A lysine on one strand of the target, glucose-6-phosphate isomerase from the Parcubacteria group, lay between two phenylalanines and two hydroxyl-bearing side chains of the starting nanobody. All structures and binding effects described here were computed, and none was measured.

Target sequence: MEVKTQLKNEKPDIKRSLKELRSVLYDQEWYKKAKNFIVYYVWRGVKKEGDLRYDITIIPPKMLGKEFPKTKGHKHLNNFQELITVLEGQAFYLSQWGKKNKINKIQVVKARKGDWIIMPANCDHLTINPAKKRLVMANWLSKKCKSDYSLFEKYQGAGYYYTKTGWLKNRNYAKITKLRFKKPLKSSPKNLDFLKK

Starting nanobody: EVQLVESGGGLVQPGGSLRLSCTTSTSISRFVFIGWYRQAPGKQRELVASIFAGGLKLYADSMKGRFTISRDNARNTVFLEMNNLTTEDTAVYYCNAFLISGSSTLEKYWGQGTQVTVSS

Predicted structure:
């Protein structure tokens, strides 16, 4: 008799709570009264190849007060890039360049299912779910990639917040340039060599 | 419930070719990725090839150029074309797929496997 298909449920490696995002939230007054909950989930390394791993992230549409749900945000140590694709829903991928409290360039890539994004190595970045439905995304990155959260922790997030009333400047930065919007890639790269060093 | 059924294994001479099939009980478009692993006796299961949502294909370095993964969405089938086979390709080949079933659950599926034997 043939052995039947085997199923194994995989639990997320990271359950990022609201409490863990406190330092980067726009709506601090709402936070004081909010009960804790999971803002997003990450499965790390659901597929691996050499030094690369494939991660999956789910961001439910639950608002953070007046602000749309988002990742905590970080910069990659060791200048590693990241390849991202949207599997379900919509995403805003925010990236910024600067020095300390001065932002010299800040941009958003608006993406939807089937779009691809190459995240540069030399920026602080985060993901926003701007929709009423969950965002599911996947990304390839080096297993050697480590995250530095310090800039966003120090300045209470990125240079802009995305809120019910639109984009609002983060006044904790001394200089913020105007947001620029860029288009995503419509197809995957031919290979993943650019993610390796 | 999701089922993965492999077929197309068998005995082949060195230098020969085989085409493996993995037929699924659901649409290929539901999977985050689907593809092939293999396991030789006494060895760990290793990646052969995968197709990801959005069309990205990934091959283990040792299979690149000899193996081709493809899909037929109408038949819910993923294929592995294997050419220039050697005795080192002897293994059980498994279909593997992942899908998301809920807000916090990722489901990993393995088929029963199909034996490939390369011998002179």
């Amino acid at each position: 008799m043939e052995v039947k298909t085997q199923l194994k449920n995989e639990k997320p490696d990271i359950k990022r709570s609201l409490k863990e995002l406190r330092s980067v939230l726009y709506d601090q007054e709402w936070y004081k009264k909010a009960k804790n909950f999971i803002v997003y989930y990450v499965w790390r390394g659901v597929k691996k190849e050499g030094d690369l791993r494939y991660d999956i992230t789910i961001i439910p549409p639950k608002m953070l007060g007046k602000e749309f749900p988002k990742t905590k945000g970080h910069k990659h140590l060791n200048n590693f890039q990241e390849l991202i694709t949207v599997l379900e829903g919509q995403a805003f991928y925010l990236s910024q360049w600067g020095k300390k409290n001065k932002i010299n360039k800040i941009q958003v890539v608006k993406a939807r299912k089937g779009d691809w994004i190459i995240m540069p190595a030399n920026c602080d970045h985060l993901t926003i779910n701007p929709a009423k439905k969950r965002l599911v995304m996947a990304n390839w990155l080096s297993k050697k990639c480590k995250s530095d959260y310090s800039l966003f922790e120090k300045y209470q997030g990125a240079g802009y917040y995305y809120t019910k009333t639109g984009w609002l400047k983060n006044r904790n930065y001394a200089k913020i340039t105007k947001l620029r919007f860029k288009k995503p890639l419509k197809s995957s790269p031919k290979n993943l060599d650019f993610l390796k060093k | 419930e999701v089922q993965l059924v492999e077929s197309g294994g068998g005995l082949v001479q060195p230098g020969g070719s085989l085409r493996l099939s993995c037929t699924t009980s659901t649409s290929i478009s539901r999977f985050v990725f689907i593809g092939w692993y293999r396991q030789a006796p006494g060895k760990q299961r290793e990646l052969v090839a995968s197709i990801f949502a959005g069309g990205l294909k990934l091959y283990a370095d040792s299979m690149k150029g000899r193996f081709t993964i493809s899909r037929d969405n109408a038949r819910n089938t993923v294929f592995l074309e294997m050419n220039n086979l050697t005795t080192e390709d002897t293994a059980v080949y498994y279909c593997n797929a992942f899908l998301i079933s809920g807000s916090s659950t990722l489901e990993k599926y393995w088929g029963q496997g199909t034996q490939v034997t390369v011998s002179s």

Numbering runs sequentially along each chain and follows no antibody scheme. That lysine, target K47, hydrogen-bonded to binder Y37 and S50 and lay against binder F33 and F52. Nearby, CDR3 and the following framework paired backbone to backbone with the target strand carrying Q6, K8 and E10.

With S104A in CDR3, predicted binding held steady. Alanine rested on target Y41 as serine had, so the hydroxyl appeared dispensable.

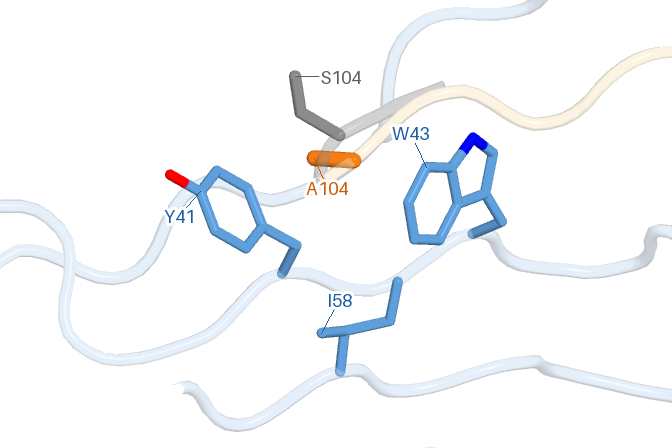
S104A near target Y41, W43 and I58, with the old side chain gray, the new one orange and target residues blue. Each close-up shows one of several predicted models, with close polar atoms joined by dashes; the text counts only contacts that most of the models share.

F52I in CDR2 seemed to hurt modelled binding. Isoleucine still met target Y54 and W140 but no longer K47, and binder L56 lost target W140. A flat ring probably covered the lysine's hydrocarbon stem better than a shorter, branched side chain could.

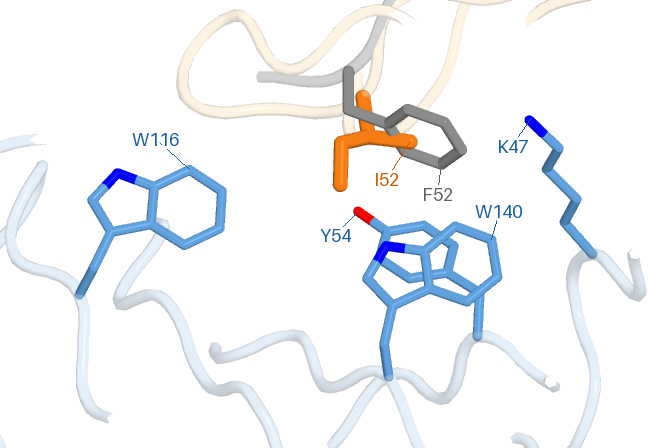
F52I with target K47, Y54, W116 and W140.

Versus the best design so far, the CDR3 variant L106G was predicted to be the weaker binder. Leucine had nestled against target W43, V46 and I56 while its backbone paired with E10. Glycine only grazed Y41, in a different pose, suggesting that the side chain had anchored the loop.

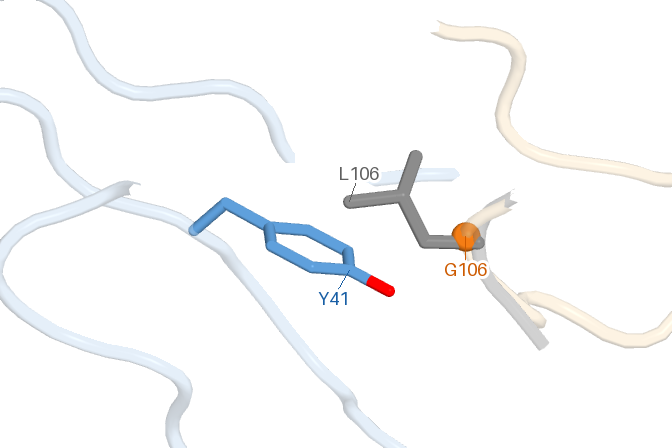
L106G with target Y41, the old binder overlaid on the new pose.

Following S103V and L106Y, both in CDR3, the complex showed impaired binding in the prediction. The nanobody docked differently: position 103, formerly at the fringe of the site, met target F37, and tyrosine lay on target P12. It may have been too bulky for the leucine's niche, though neither substitution was tested alone.

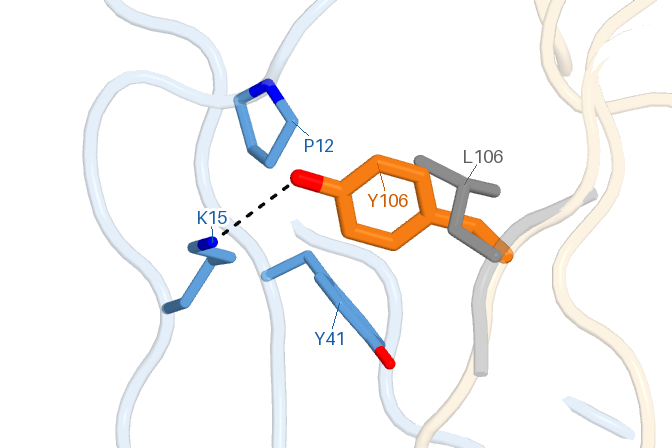
L106Y with target P12, K15 and Y41, the old binder overlaid on the new pose.

I100L and Y109N in CDR3 greatly weakened predicted binding. Leucine kept target V136 and added E88, while asparagine kept L7 but lost T5. Backbone hydrogen bonds from binder L4 to target T5 and binder W110 to target Q6 also disappeared. The tyrosine may have braced this end of the strand pairing, but I100L could have contributed.

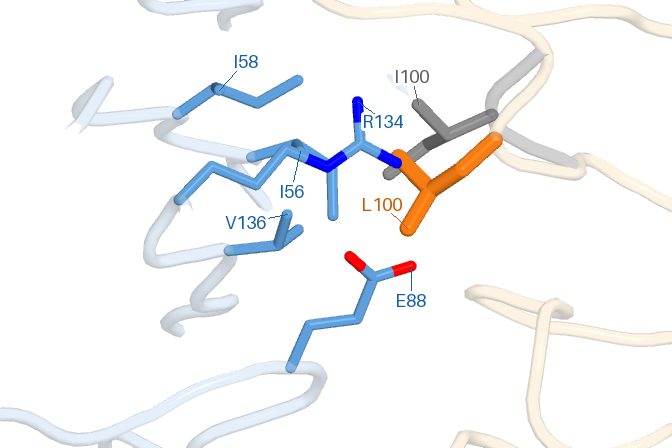
I100L with target I56, I58, E88, R134 and V136.

Next came A53S in CDR2 with L106G in CDR3, and computed binding worsened sharply. In a different pose, serine hydrogen-bonded to target E88, which replaced alanine's faint contact with L87 and W116, and the glycine backbone bonded to Y41. These bonds evidently did not make up for the leucine's hydrophobic contacts and strand pairing.

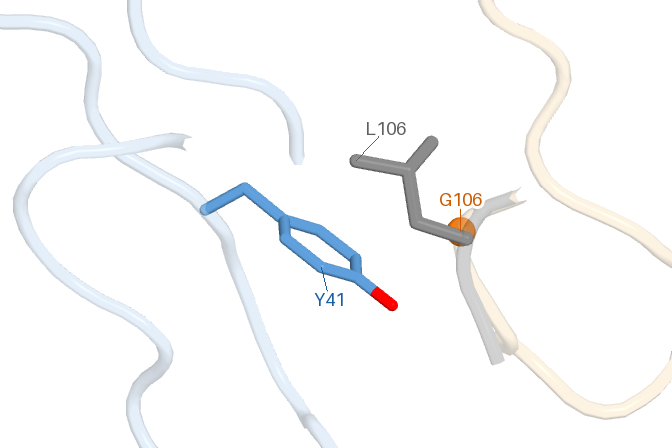
L106G with target Y41, the old binder overlaid on the new pose.

With S103T in CDR3, expected binding stayed about level. The added methyl group turned a glancing contact with target Y41 into a closer one, apparently too peripheral to matter.

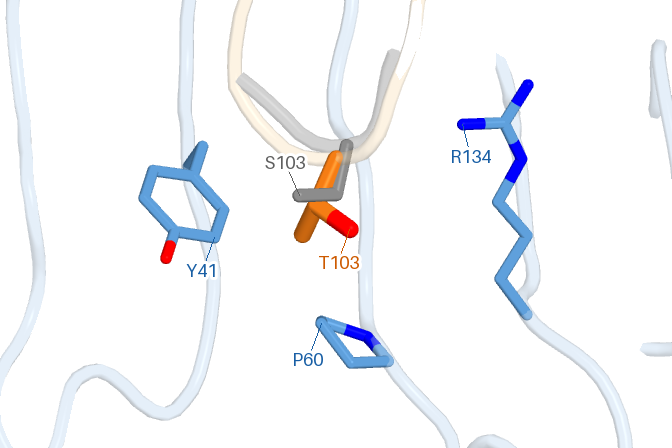
S103T with target Y41, P60 and R134.

L58V in CDR2 and K108R in CDR3 together seemed to help modelled binding. Valine stayed on target E49 and left W140. Arginine hydrogen-bonded to the backbone of target V46, in place of lysine's contacts with K8 and E10, while binder F98 and I100 gained target I56. Credit could not be divided, and both substitutions were carried forward.

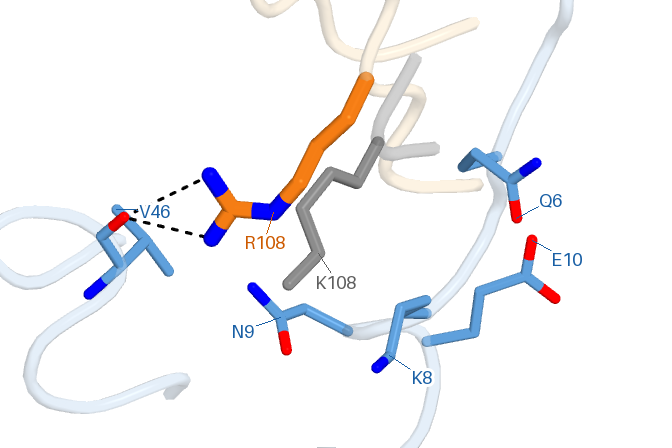
K108R with target Q6, K8, N9, E10 and V46.

Against this new best design, the CDR3 variant F98L was probably the stronger binder by prediction. Leucine kept target V46 and gave up I56, while binder V32 regained I56 and binder F33 gained V46. The smaller side chain may have let CDR1 settle onto this hydrophobic patch, even though binder S101 and S104 lost hydrogen bonds to target R134. F98L was kept.

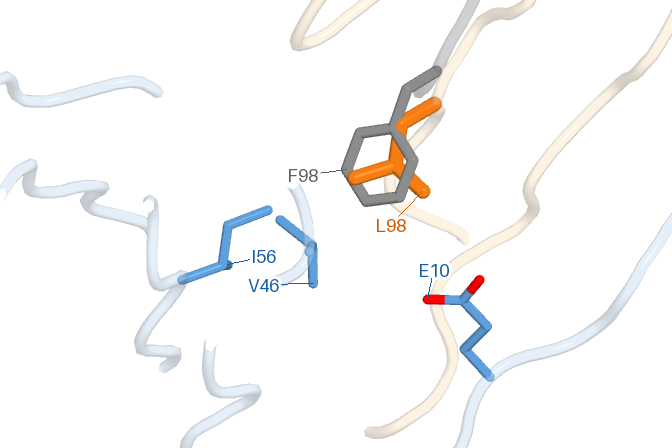
F98L with target E10, V46 and I56.

Following L56F in CDR2 and T105N in CDR3, the complex showed essentially unchanged predicted binding. Phenylalanine kept target W116 and added S188 and L192, and asparagine added a hydrogen bond to its existing partner, target N9. The contacts did not explain the lack of gain, and the candidate was set aside.

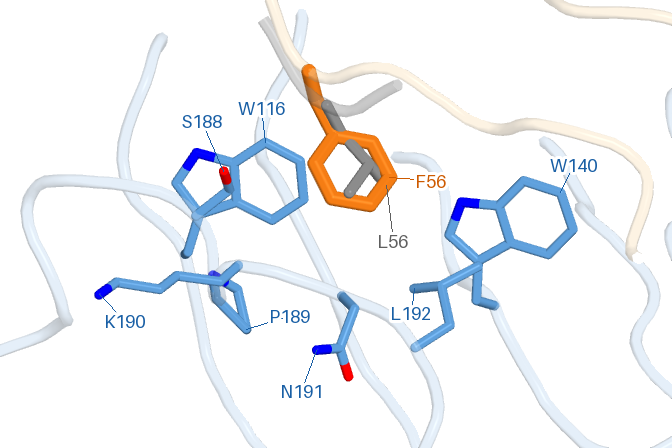
L56F with target W116, W140, S188, P189, K190, N191 and L192.

G55N in CDR2 had no clear effect on computed binding. Both residues merely brushed target S188, and a new salt bridge from binder K64 to target D193 brought no evident benefit.

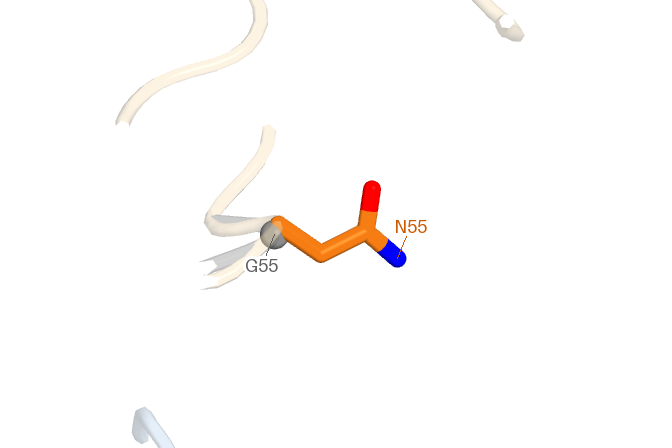
G55N, with no target residue close enough to be drawn.

The next candidate carried L106V and E107N in CDR3, and predicted binding held. Valine lost target I56 but preserved the W43 contact and the backbone pairing with E10. Asparagine stayed on target L7 and added a hydrogen bond to N9. A smaller aliphatic residue thus seemed acceptable at 106, at least with this neighbor.

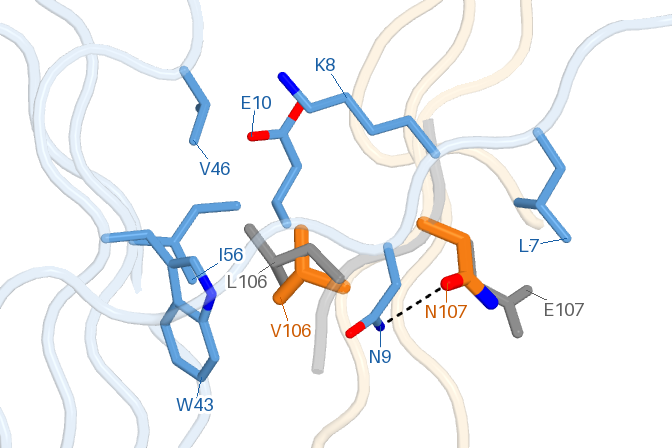
L106V and E107N with target L7, K8, N9, E10, W43, V46 and I56.

With R108K, which restored the original CDR3 lysine, modelled binding held steady. In the best design so far, arginine formed a salt bridge with target E10. Lysine lacked it but still lay against E10 and bonded to the backbones of K8 and V46, so either long, basic side chain appeared to serve. Arginine was retained.

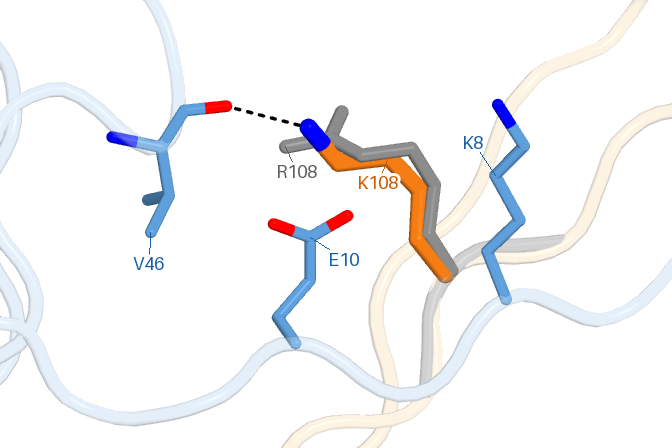
R108K with target K8, E10 and V46.

V58T in CDR2 with L98Y in CDR3 seemed to hurt predicted binding. Threonine gained a hydrogen bond to target E49 but lost L192. Tyrosine still touched target V46, while binder R108 lost its bond to that residue's backbone. Renewed aromatic bulk at 98 would fit the F98L result, although the more polar residue at 58 might also have been responsible.

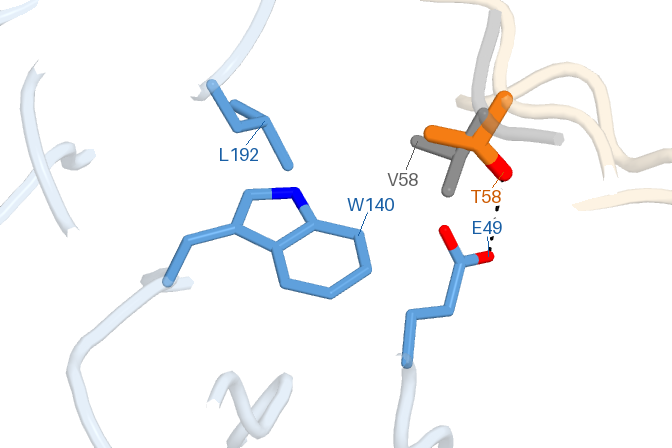
V58T with target E49, W140 and L192.

Compared with the best design so far, the CDR2 variant S50G was expected to bind more weakly. Serine had touched and hydrogen-bonded to target K47, whereas glycine made no lasting contact. The pose shifted, with binder V32 losing target I56 and binder F33 losing V46 and Y54, so the serine probably helped position CDR1 as well.

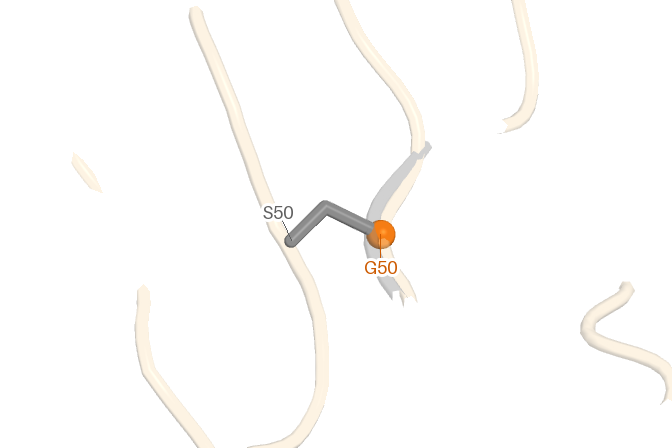
S50G, the old binder overlaid on the new pose, with no target residue close enough to be drawn.

Following F33R in CDR1 and Y109L in CDR3, the modelled complex showed severely impaired binding. The two rings had covered target V46, K47 and Y54, and target T5 and L7, respectively. In a different pose, arginine bonded to the backbone of target N9 and leucine found no stable partner. A positive charge beside K47 was plausibly unfavorable, but losing either ring could have mattered.

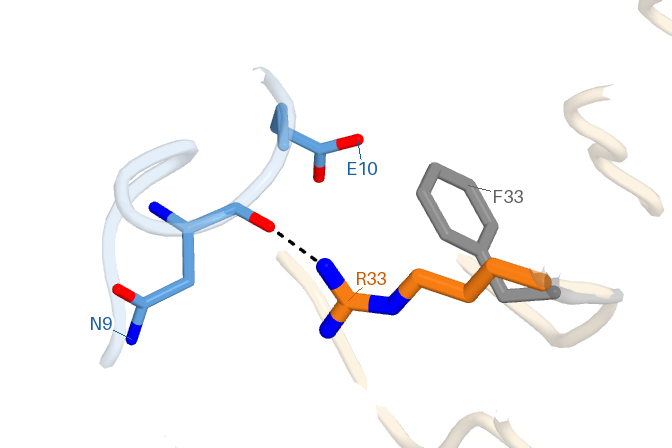
F33R with target N9 and E10, the old binder overlaid on the new pose.

N96D and L98N in CDR3 weakened predicted binding. The pose changed, moving position 96 from the edge of target K47 to near E10, whose negative charge the aspartate shared. Asparagine at 98 lost target V46 and only skimmed E10. Charge repulsion and the loss of a hydrophobic contact were both possible causes.

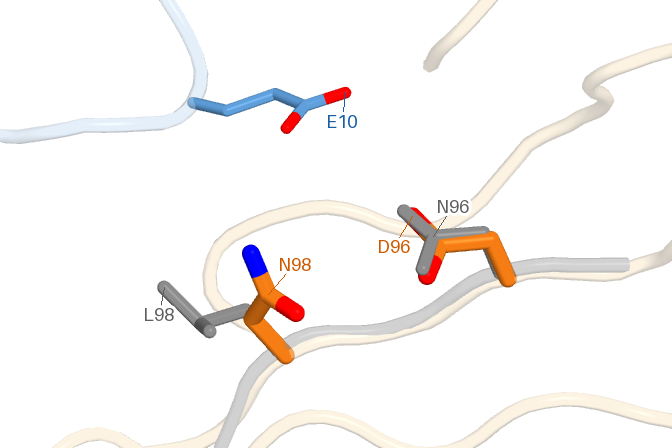
L98N and N96D with target E10, the old binder overlaid on the new pose.

The best design overall carried L58V, F98L and K108R. It was predicted to bind far better than the starting nanobody, with a confidently modelled interface.

Final sequence: EVQLVESGGGLVQPGGSLRLSCTTSTSISRFVFIGWYRQAPGKQRELVASIFAGGLKVYADSMKGRFTISRDNARNTVFLEMNNLTTEDTAVYYCNALLISGSSTLERYWGQGTQVTVSS

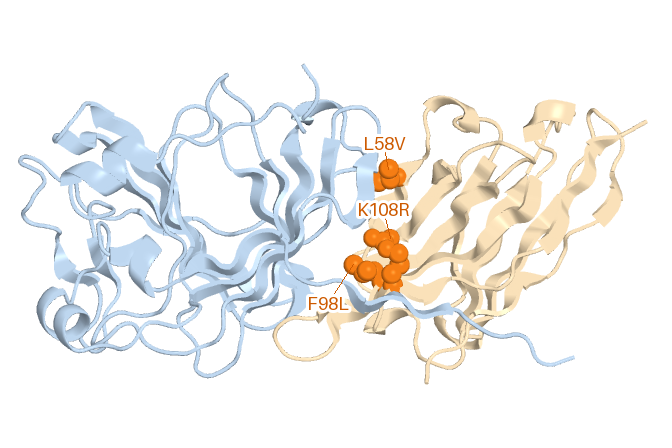
The whole final complex, with the target pale blue, the binder pale orange and side chains that differ from the start as orange spheres.

The predictions favored a binder that paired its backbone with target Q6, K8 and E10 and covered the adjoining hydrophobic surface. That meant an aliphatic residue at binder 106 against target W43, leucine over phenylalanine at binder 98 against target V46, and arginine or lysine at binder 108 near target E10. Around target K47, they favored a ring at binder 52 and serine at 50. Binder V58, F33 and Y109 also appeared worth keeping, although each was changed only in combination.

The predictions disfavored glycine at binder 50 or 106 and, less certainly, tyrosine at 106, polar residues at 98, arginine at 33 and aspartate at 96. Modest changes at binder 55, 56, 103 to 105 and 107 were tolerated, but their added contacts brought no predicted gain.